# Nanobody substitutions against a Pseudonocardia ACT domain protein

The target is an ACT domain-containing protein from Pseudonocardia, possibly a single domain of it. The binding site is formed mostly by beta strands, together with adjoining loops and the end of a helix.

Target sequence: MTAALLPAPTAPDVPEMPDHMSVTVAVTGGLDGVQRVVTLLRGRGYPVRGLTADLADDDTGALGVRLPLTAEEAELLVARLHRLPAVLHATVG

Starting nanobody (VHH) sequence: QVQLQESGGGLVQAGGSLRLSCAASGSNFGLLTLGWYRQAPGKEREFVAAIKVNGITAYRDSVKGRFTISRDNAKNTVYLQMNSLKPEDTAVYYCAAIFVGNLRMIAYWGQGTQVTVSS

Modelled complex:
């Protein structure tokens, strides 16, 4: 007697894991600006799961940080980032 | 939406000073990072200075100590005081409002004002 096989998995209808927040950061100073942000993240022990940067020139660029934070924790991170001179703007999302 | 209008450009001799102004209109002025970029002929637009809502400033290294950015929220105006001007500072200067989201920088631009520094 042969057990029925389940169909092969397809691209999931399973919801995305919702626990990660994304924070977008505009930096100046090229890699020095990125380094300043990373230093803050490391120094405060943020649980970064993804980090991307698009430094179209050495002067300014966008940095993406993906990490598991509550909304309140994410707003605190944004406030901390805004205190850095190298950060021109930051927001959740 | 924000609209930006620059003024204060002109011709000045090396070592001289100019003060640029940028009047901003529209919603959310008090929530925006405002700044200045410049573009010389044949070059890409480059960052000069920015001031955040909390008053913290950023400067391109080559202008630190010579340029000062400030804002007057009551007048919805940002200023760039440029001292000890050099011929290398010759460019069109653009006021900018800087915002981010979804891994992108978005900058809203003014029309630009010409600064020419003669040697």
């Amino acid at each position: 007697m042969t057990a029925a096989l389940l169909p092969a998995p397809t691209a999931p209808d399973v919801p995305e894991m919702p626990d990660h927040m994304s924070v977008t950061v505009a930096v100046t100073g090229g890699l020095d600006g990125v380094q300043r942000v990373v230093t803050l993240l490391r120094g405060r022990g943020y649980p970064v799961r993804g980090l991307t940067a698009d430094l179209a020139d050495d002067d300014t660029g966008a940095l993406g940080v993906r990490l598991p934070l509550t909304a309140e924790e994410a707003e605190l991170l944004v406030a901390r980032l805004h205190r850095l001179p190298a950060v021109l703007h930051a927001t959740v999302g | 939406q924000v609209q930006l209008q620059e003024s204060g450009g002109g011709l000045v001799q090396a070592g001289g000073s100019l003060r640029l102004s940028c009047a901003a209109s529209g919603s959310n002025f008090g929530l925006l990072t405002l700044g200045w970029y410049r573009q010389a002929p044949g070059k890409e637009r480059e960052f000069v200075a920015a001031i955040k809502v909390n008053g913290i400033t950023a400067y391109r290294d080559s202008v630190k100590g010579r340029f000062t950015i400030s804002r007057d929220n009551a007048k919805n105006t940002v200023y760039l005081q440029m001292n000890s001007l050099k011929p290398e500072d010759t460019a069109v200067y653009y006021c900018a409002a800087i915002f981010v989201g979804n891994l992108r920088m978005i900058a809203y631009w003014g029309q630009g004002t010409q600064v020419t520094v003669s040697s």

All structures and binding outcomes here are computed, with no experimental measurement behind them. Numbering is sequential along each chain and follows no antibody scheme.

In the starting model, the binder's CDR3 lies across the target strands carrying T24 to A26 and H89 to T91. CDR2 meets the helix end around target H82, and framework R60 forms a salt bridge with target D59. Each candidate is compared with the parent sequence, meaning the best design so far.

## L103F

When L103F is introduced into CDR3 of the starting sequence, predicted binding is essentially unchanged. Leucine rests against target G64 and hydrogen-bonds through its backbone to target T24. Phenylalanine does the same and also reaches target S22, while contacts elsewhere shift, with a gain at target D58 and losses at H82 and H89. The parent sequence stays.

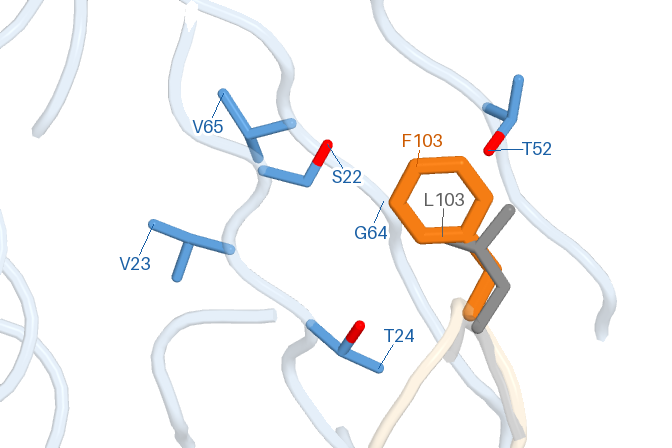
L103F near target S22, T24 and G64, with the old side chain in gray, the new one in orange and target residues in blue. These views use one predicted model apiece and draw its polar contacts as dashes; the description keeps to bonds found in a majority of the models.

## V100A and L103F

The thing to know about V100A with L103F is that this CDR3 pair greatly strengthens the predicted interaction. Alanine keeps valine's packing against target T24, V25, A26 and H89 and its backbone hydrogen bond to H89, but gives up A90 and T91. Since L103F alone is neutral, the gain points to V100A, at least alongside F103. The smaller side chain may let the loop settle more comfortably on the strands. Both substitutions are carried forward.

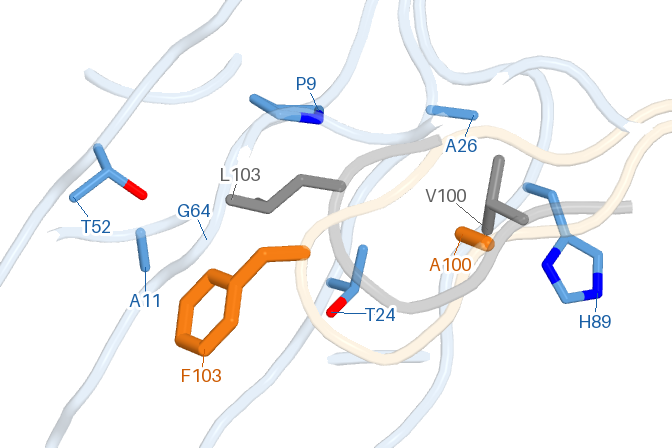
V100A and L103F with target T24, A26, G64 and H89.

## R104F

The predicted outcome of R104F, in CDR3, is no real change in target engagement. Arginine touches target P7, and phenylalanine spreads over L5, L6 and P7. Extra hydrophobic contact with this N-terminal stretch seems to be worth little, and R104 stays.

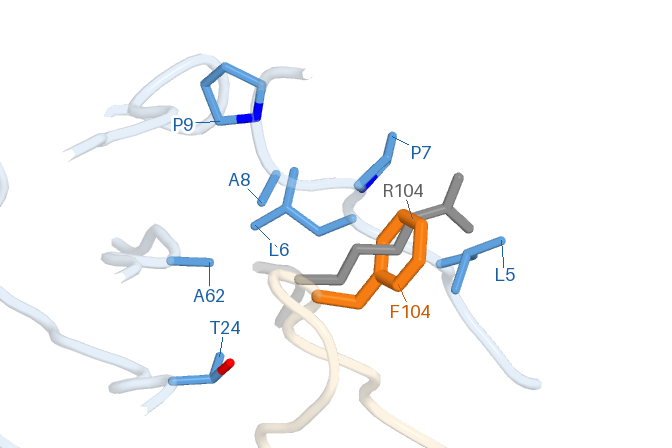
R104F beside target L5, L6 and P7.

## N102R

With N102R applied in CDR3, binding is predicted to be maintained. Both residues hydrogen-bond to target T24 and G93 through their main chain, which probably explains why such different side chains serve equally well. The substitution is not adopted.

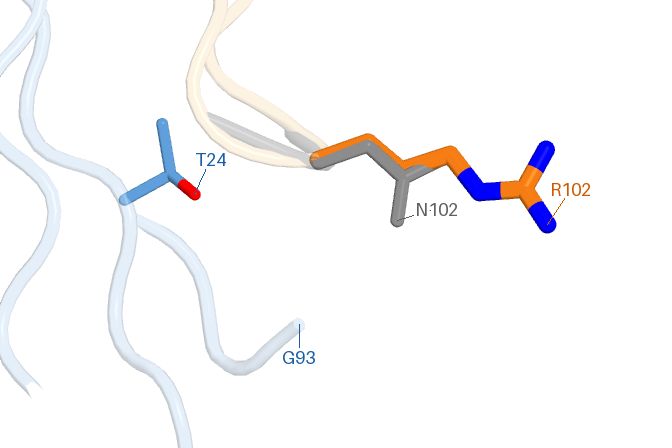
N102R with target T24 and G93.

## F99H and M105Q

When F99H and M105Q enter CDR3 together, modelled binding is much weaker. Position 99 only grazes the target with either ring. M105 lies against target A26, T60 and G61, whereas glutamine finds no lasting contact, and binder N102 loses its backbone bond to target G93. Losing methionine's nonpolar packing is a plausible cause, though the substitutions are not separated. Neither is kept.

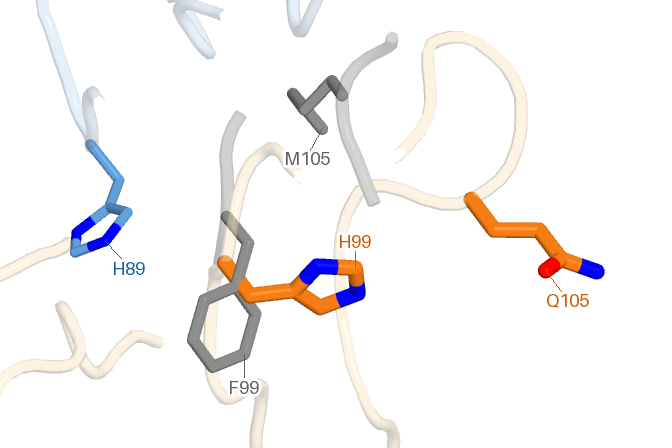
F99H and M105Q near target H89, with the old binder laid onto the new pose.

## I98R

The main point about I98R, in CDR3, is that it severely weakens the predicted interaction. Isoleucine makes hydrophobic contact with target L88. The arginine candidate cannot be placed reliably, so its contacts are unknown, but a long, charged side chain probably suits this nonpolar spot poorly. I98 stays.

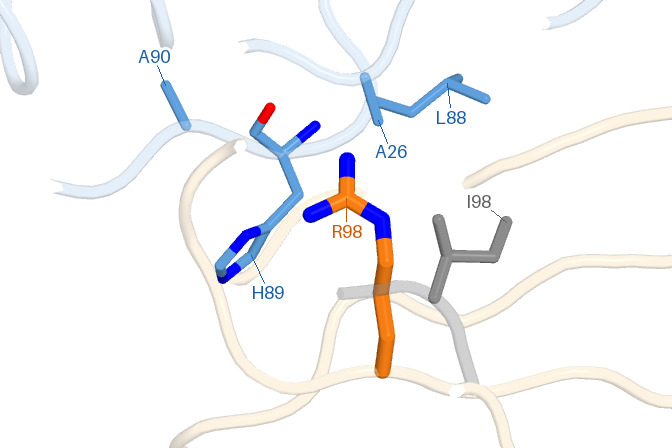
I98R laid onto the parent's pose, near target A26, L88 and H89.

## N54T and A100M

The outcome of N54T in CDR2 with A100M in CDR3 is a large loss in predicted engagement. N54 hydrogen-bonds to the backbone of target H82, while threonine holds no consistent contact. Methionine keeps alanine's contacts and adds target A62. Nearby, binder N102 loses its bond to target G93, and binder F103 trades its hydrogen bond to target T24 for packing. Extra bulk may displace the loop, but either substitution could be responsible, and both are dropped.

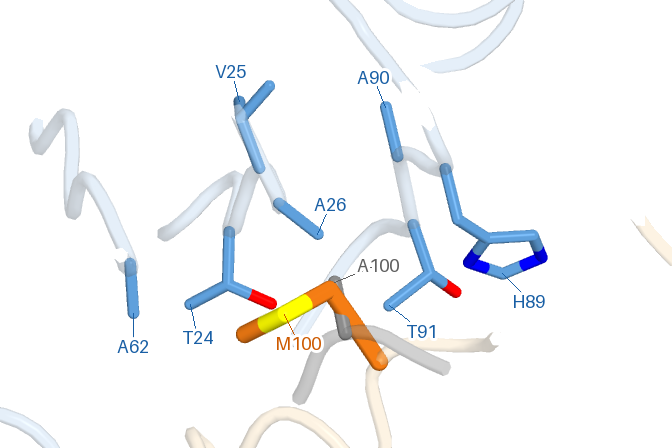
A100M among target T24, A26, A62 and H89.

## I98D and I106L

With I98D and I106L applied in CDR3, predicted binding is sharply reduced. In the parent sequence, I98 contacts target L88 and I106 contacts target L5. The candidate has no dependable binding geometry. Placing a carboxylate against leucine looks more costly than exchanging two similar aliphatic residues, although this pair cannot show that. Both isoleucines remain.

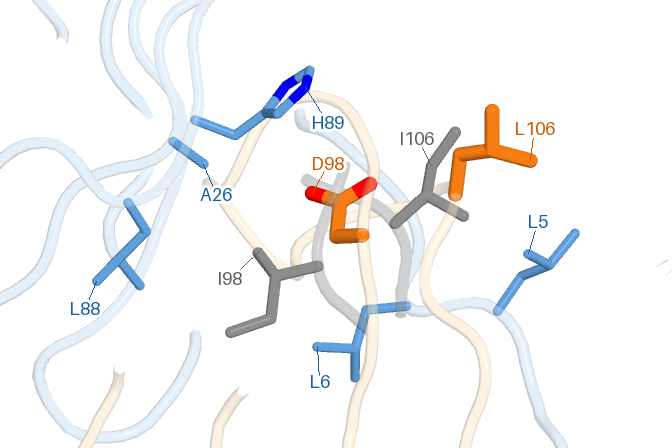
I98D and I106L laid onto the parent's pose, with target L5, A26 and L88.

## F99Y

When F99Y is introduced into CDR3, computed binding stays about level. Phenylalanine only brushes target A26 and H89, while tyrosine sits against H89 and T91. Binder K52 also gains packing with target H82, and binder A100 a backbone hydrogen bond to target T91. These additions bring no clear advantage, so F99 stays.

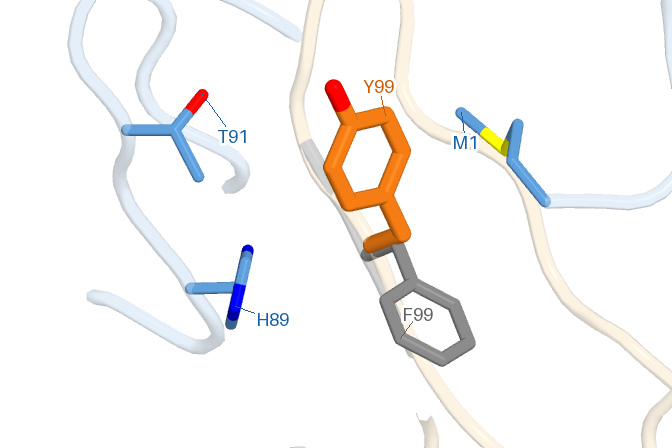
F99Y beside target H89 and T91.

## A107K

The thing to know about A107K, in CDR3, is that it strengthens the predicted interaction. Alanine scarcely reaches target A4, whereas lysine forms a salt bridge with target D58. That residue lies in an acidic loop, between D57 and D59, so a positive charge is likely a good complement. This candidate becomes the parent sequence.

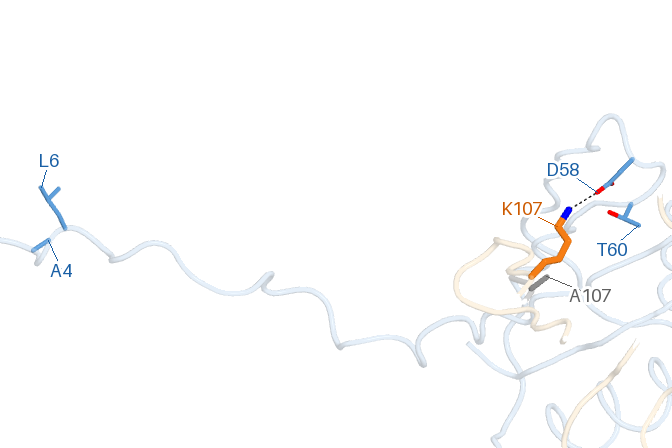
A107K with target A4, D58 and T60.

## K52I

For K52I, in CDR2, the predicted outcome is a large loss of engagement. Lysine hydrogen-bonds to the backbone of target H82, L84 and V87, where the helix ends and carbonyl oxygens can accept bonds from its ammonium group. Isoleucine touches target H82 and L88, but its side chain cannot donate hydrogen bonds, which likely accounts for the drop. The salt bridge from binder K107 to target D58 also disappears. K52 is retained.

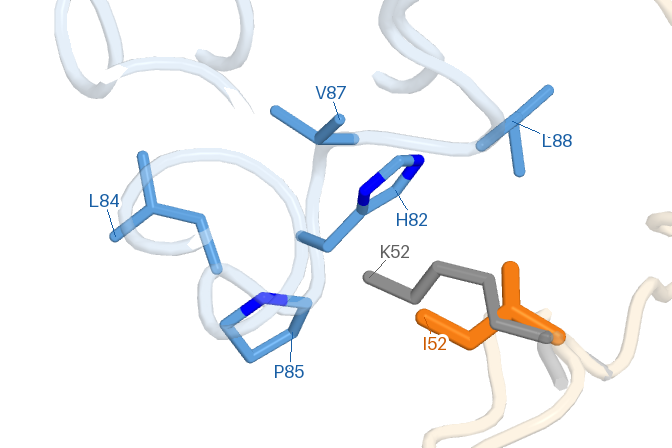
K52I with target H82, L84, V87 and L88.

## V53P

With V53P applied in CDR2, binding is predicted to be enhanced. Neither valine nor proline makes persistent contact with the target, so contacts do not explain the gain. Proline restricts the backbone and might steady the loop between binder K52 and N54. V53P joins the parent sequence.

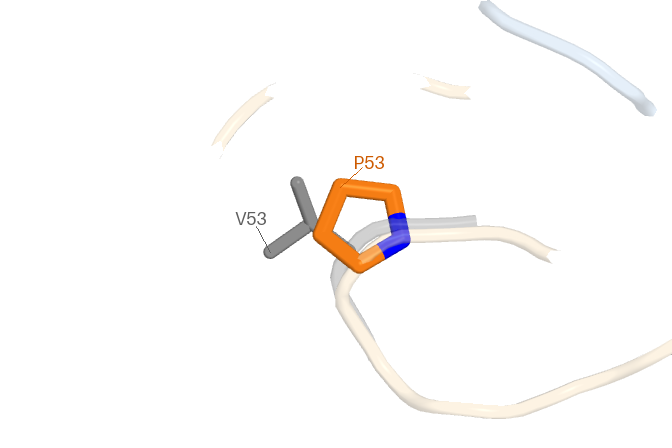
V53P, with no target residue close enough to be drawn.

## F103T

When F103T is introduced into CDR3, predicted binding hardly moves. Threonine gives up the ring's contact with target S22 but preserves the packing against G64 and the backbone hydrogen bond to T24. An aromatic ring appears dispensable here, though the parent sequence keeps F103.

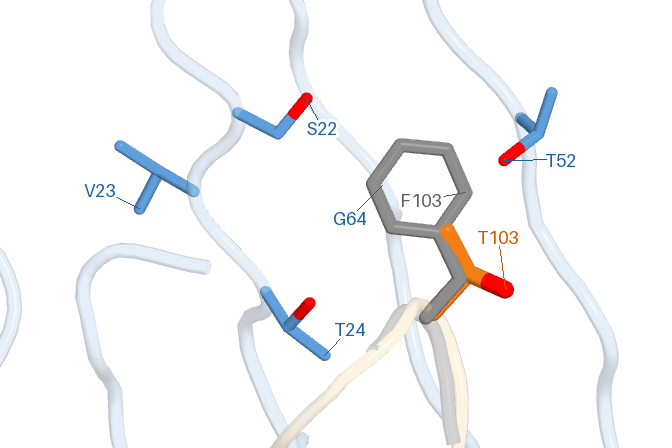
F103T near target S22, T24 and G64.

## N102D and K107D

The main point about N102D with K107D is that this CDR3 pair greatly weakens the modelled interaction. D102 retains the backbone bond to target G93 but loses the one to T24. D107 loses the salt bridge with target D58 and finds no replacement. Repulsion from the acidic loop is a reasonable inference, although N102D may share the blame. Neither is carried forward.

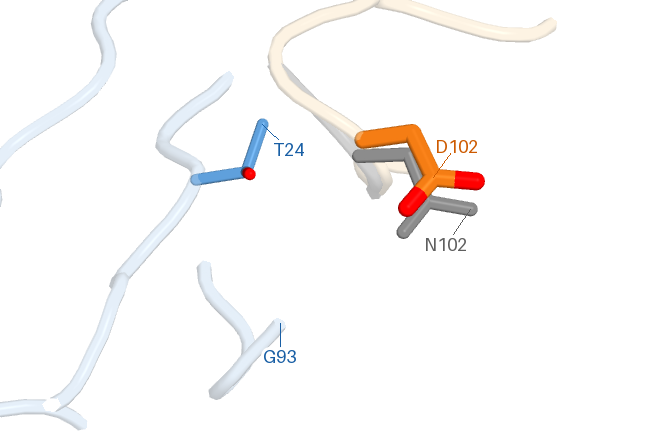
N102D with target T24 and G93.

## I98Y

The outcome of I98Y, in CDR3, is a steep fall in predicted engagement. Isoleucine sits against target L88, while the tyrosine candidate yields no trustworthy pose. Tyrosine is uncharged, so this result and I98R together suggest that size and shape matter here. I98 remains.

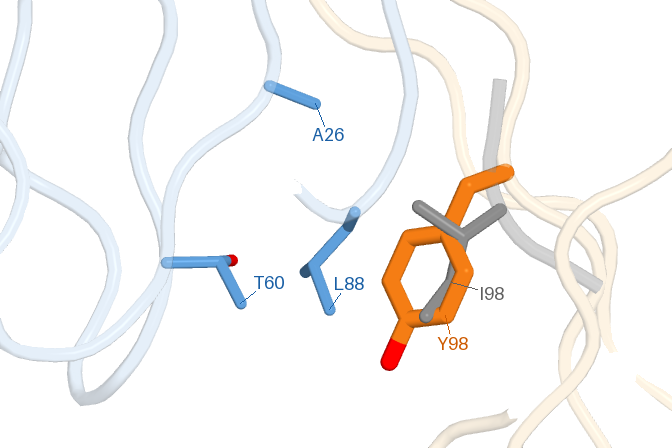
I98Y near target A26, T60 and L88.

## G101T and M105F

With G101T and M105F applied in CDR3, expected binding is reduced. Position 101 skims target T24, T91 and G93 either way. Phenylalanine keeps methionine's contacts and adds target L88. Elsewhere, binder A100 gains a backbone bond to target T91, and framework Y37 loses its packing against target T60. The ring may crowd its neighbours, or the loop may need glycine's flexibility, but the contacts do not settle it. The pair is dropped.

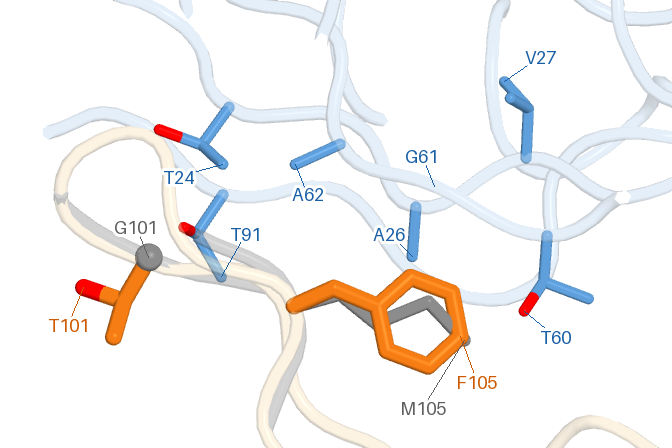
G101T and M105F with target T24, A26, T60, G61 and T91.

## F103M

When F103M is introduced into CDR3, predicted binding is far weaker. Phenylalanine contacts target S22, T24 and G64, but the methionine candidate cannot be positioned with confidence. Leucine and threonine are both tolerated here, so loss of the ring is not a sufficient reason, and the result remains unexplained. F103 stays.

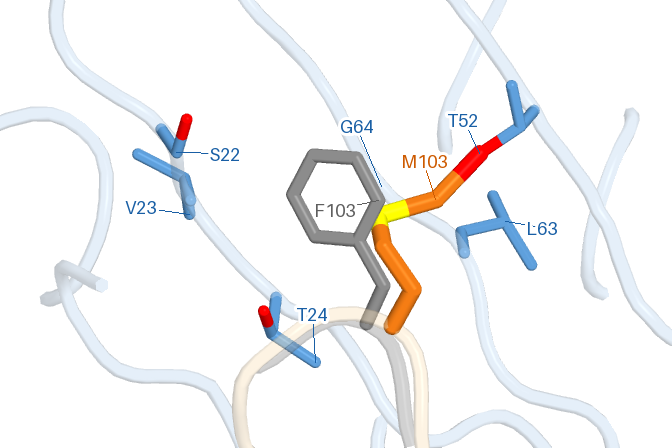
F103M near target S22, T24 and G64.

## K52D

The thing to know about K52D, in CDR2, is that it drastically weakens the predicted interaction. No reliable pose emerges. Like isoleucine, aspartate cannot donate lysine's hydrogen bonds to the backbone of target H82, L84 and V87, and its negative charge probably repels those carbonyl oxygens. The parent sequence keeps K52.

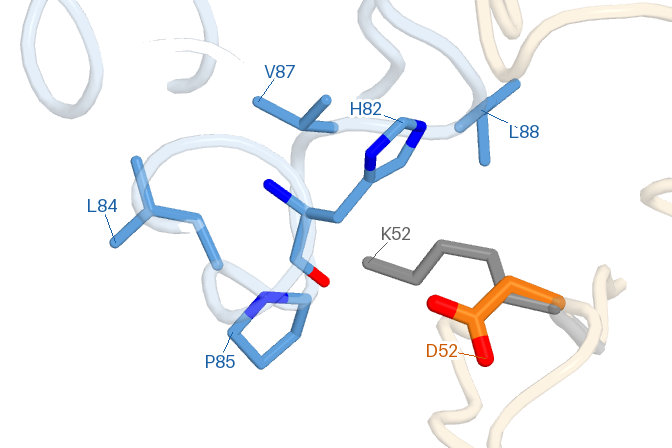
K52D laid onto the parent's pose, near target H82, L84 and V87.

## T33Y

The predicted outcome of T33Y, in CDR1, is a large loss of engagement. Threonine both nestles against target L88 and hydrogen-bonds to its backbone. The tyrosine candidate has no well-defined placement, perhaps because the ring is too large and carries its hydroxyl too far out to make that bond. T33 is retained.

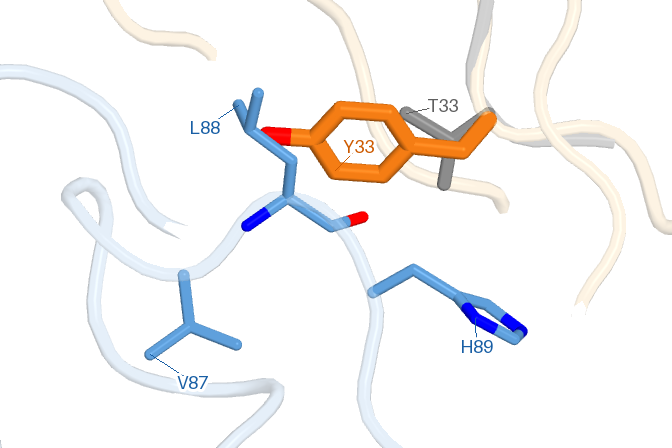
T33Y laid onto the parent's pose, beside target V87, L88 and H89.

## V53P, V100A, L103F and A107K together

The best design carries these four substitutions. Its predicted binding is far better than that of the starting sequence, and its interface is modelled with confidence.

Final sequence: QVQLQESGGGLVQAGGSLRLSCAASGSNFGLLTLGWYRQAPGKEREFVAAIKPNGITAYRDSVKGRFTISRDNAKNTVYLQMNSLKPEDTAVYYCAAIFAGNFRMIKYWGQGTQVTVSS

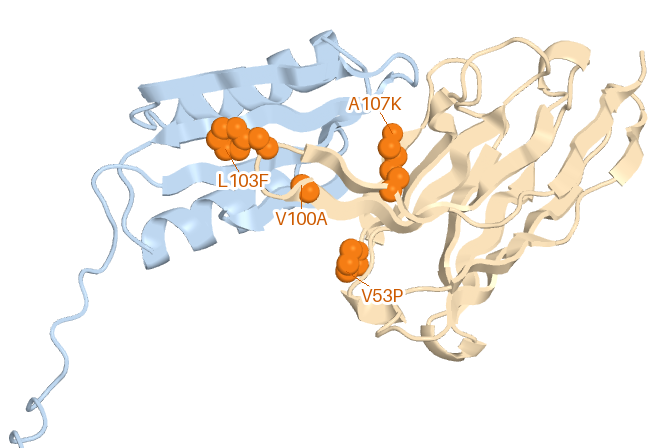
The whole final complex, with the target in pale blue, the binder in pale orange and the side chains that differ from the start as orange spheres.

On the target's strands, the predictions favor a close-fitting CDR3 held by backbone hydrogen bonds to target T24, H89 and G93. Small alanine is the best residue tried at binder position 100. Position 102 accepts asparagine or arginine, and 103 accepts leucine, phenylalanine or threonine, though not methionine. Binder M105 covers target A26, T60 and G61 and seems worth keeping, as do G101 and N54, although each is changed only as part of a pair.

Around target L88, the predictions favor compact side chains, with nonpolar I98 and hydrogen-bonding T33 on the binder. At the helix end they favor lysine at binder position 52 as a donor to the target backbone, with proline beside it at 53. The target's acidic loop is best met by positive charge, with binder K107 pairing with D58 and binder R60 with D59.

The binder changes to avoid are bulky or charged residues at 98, a large ring at 33, loss of the donor at 52 and, probably, an acid at 107. Added contact alone, as at positions 99 and 104, brings no predicted gain.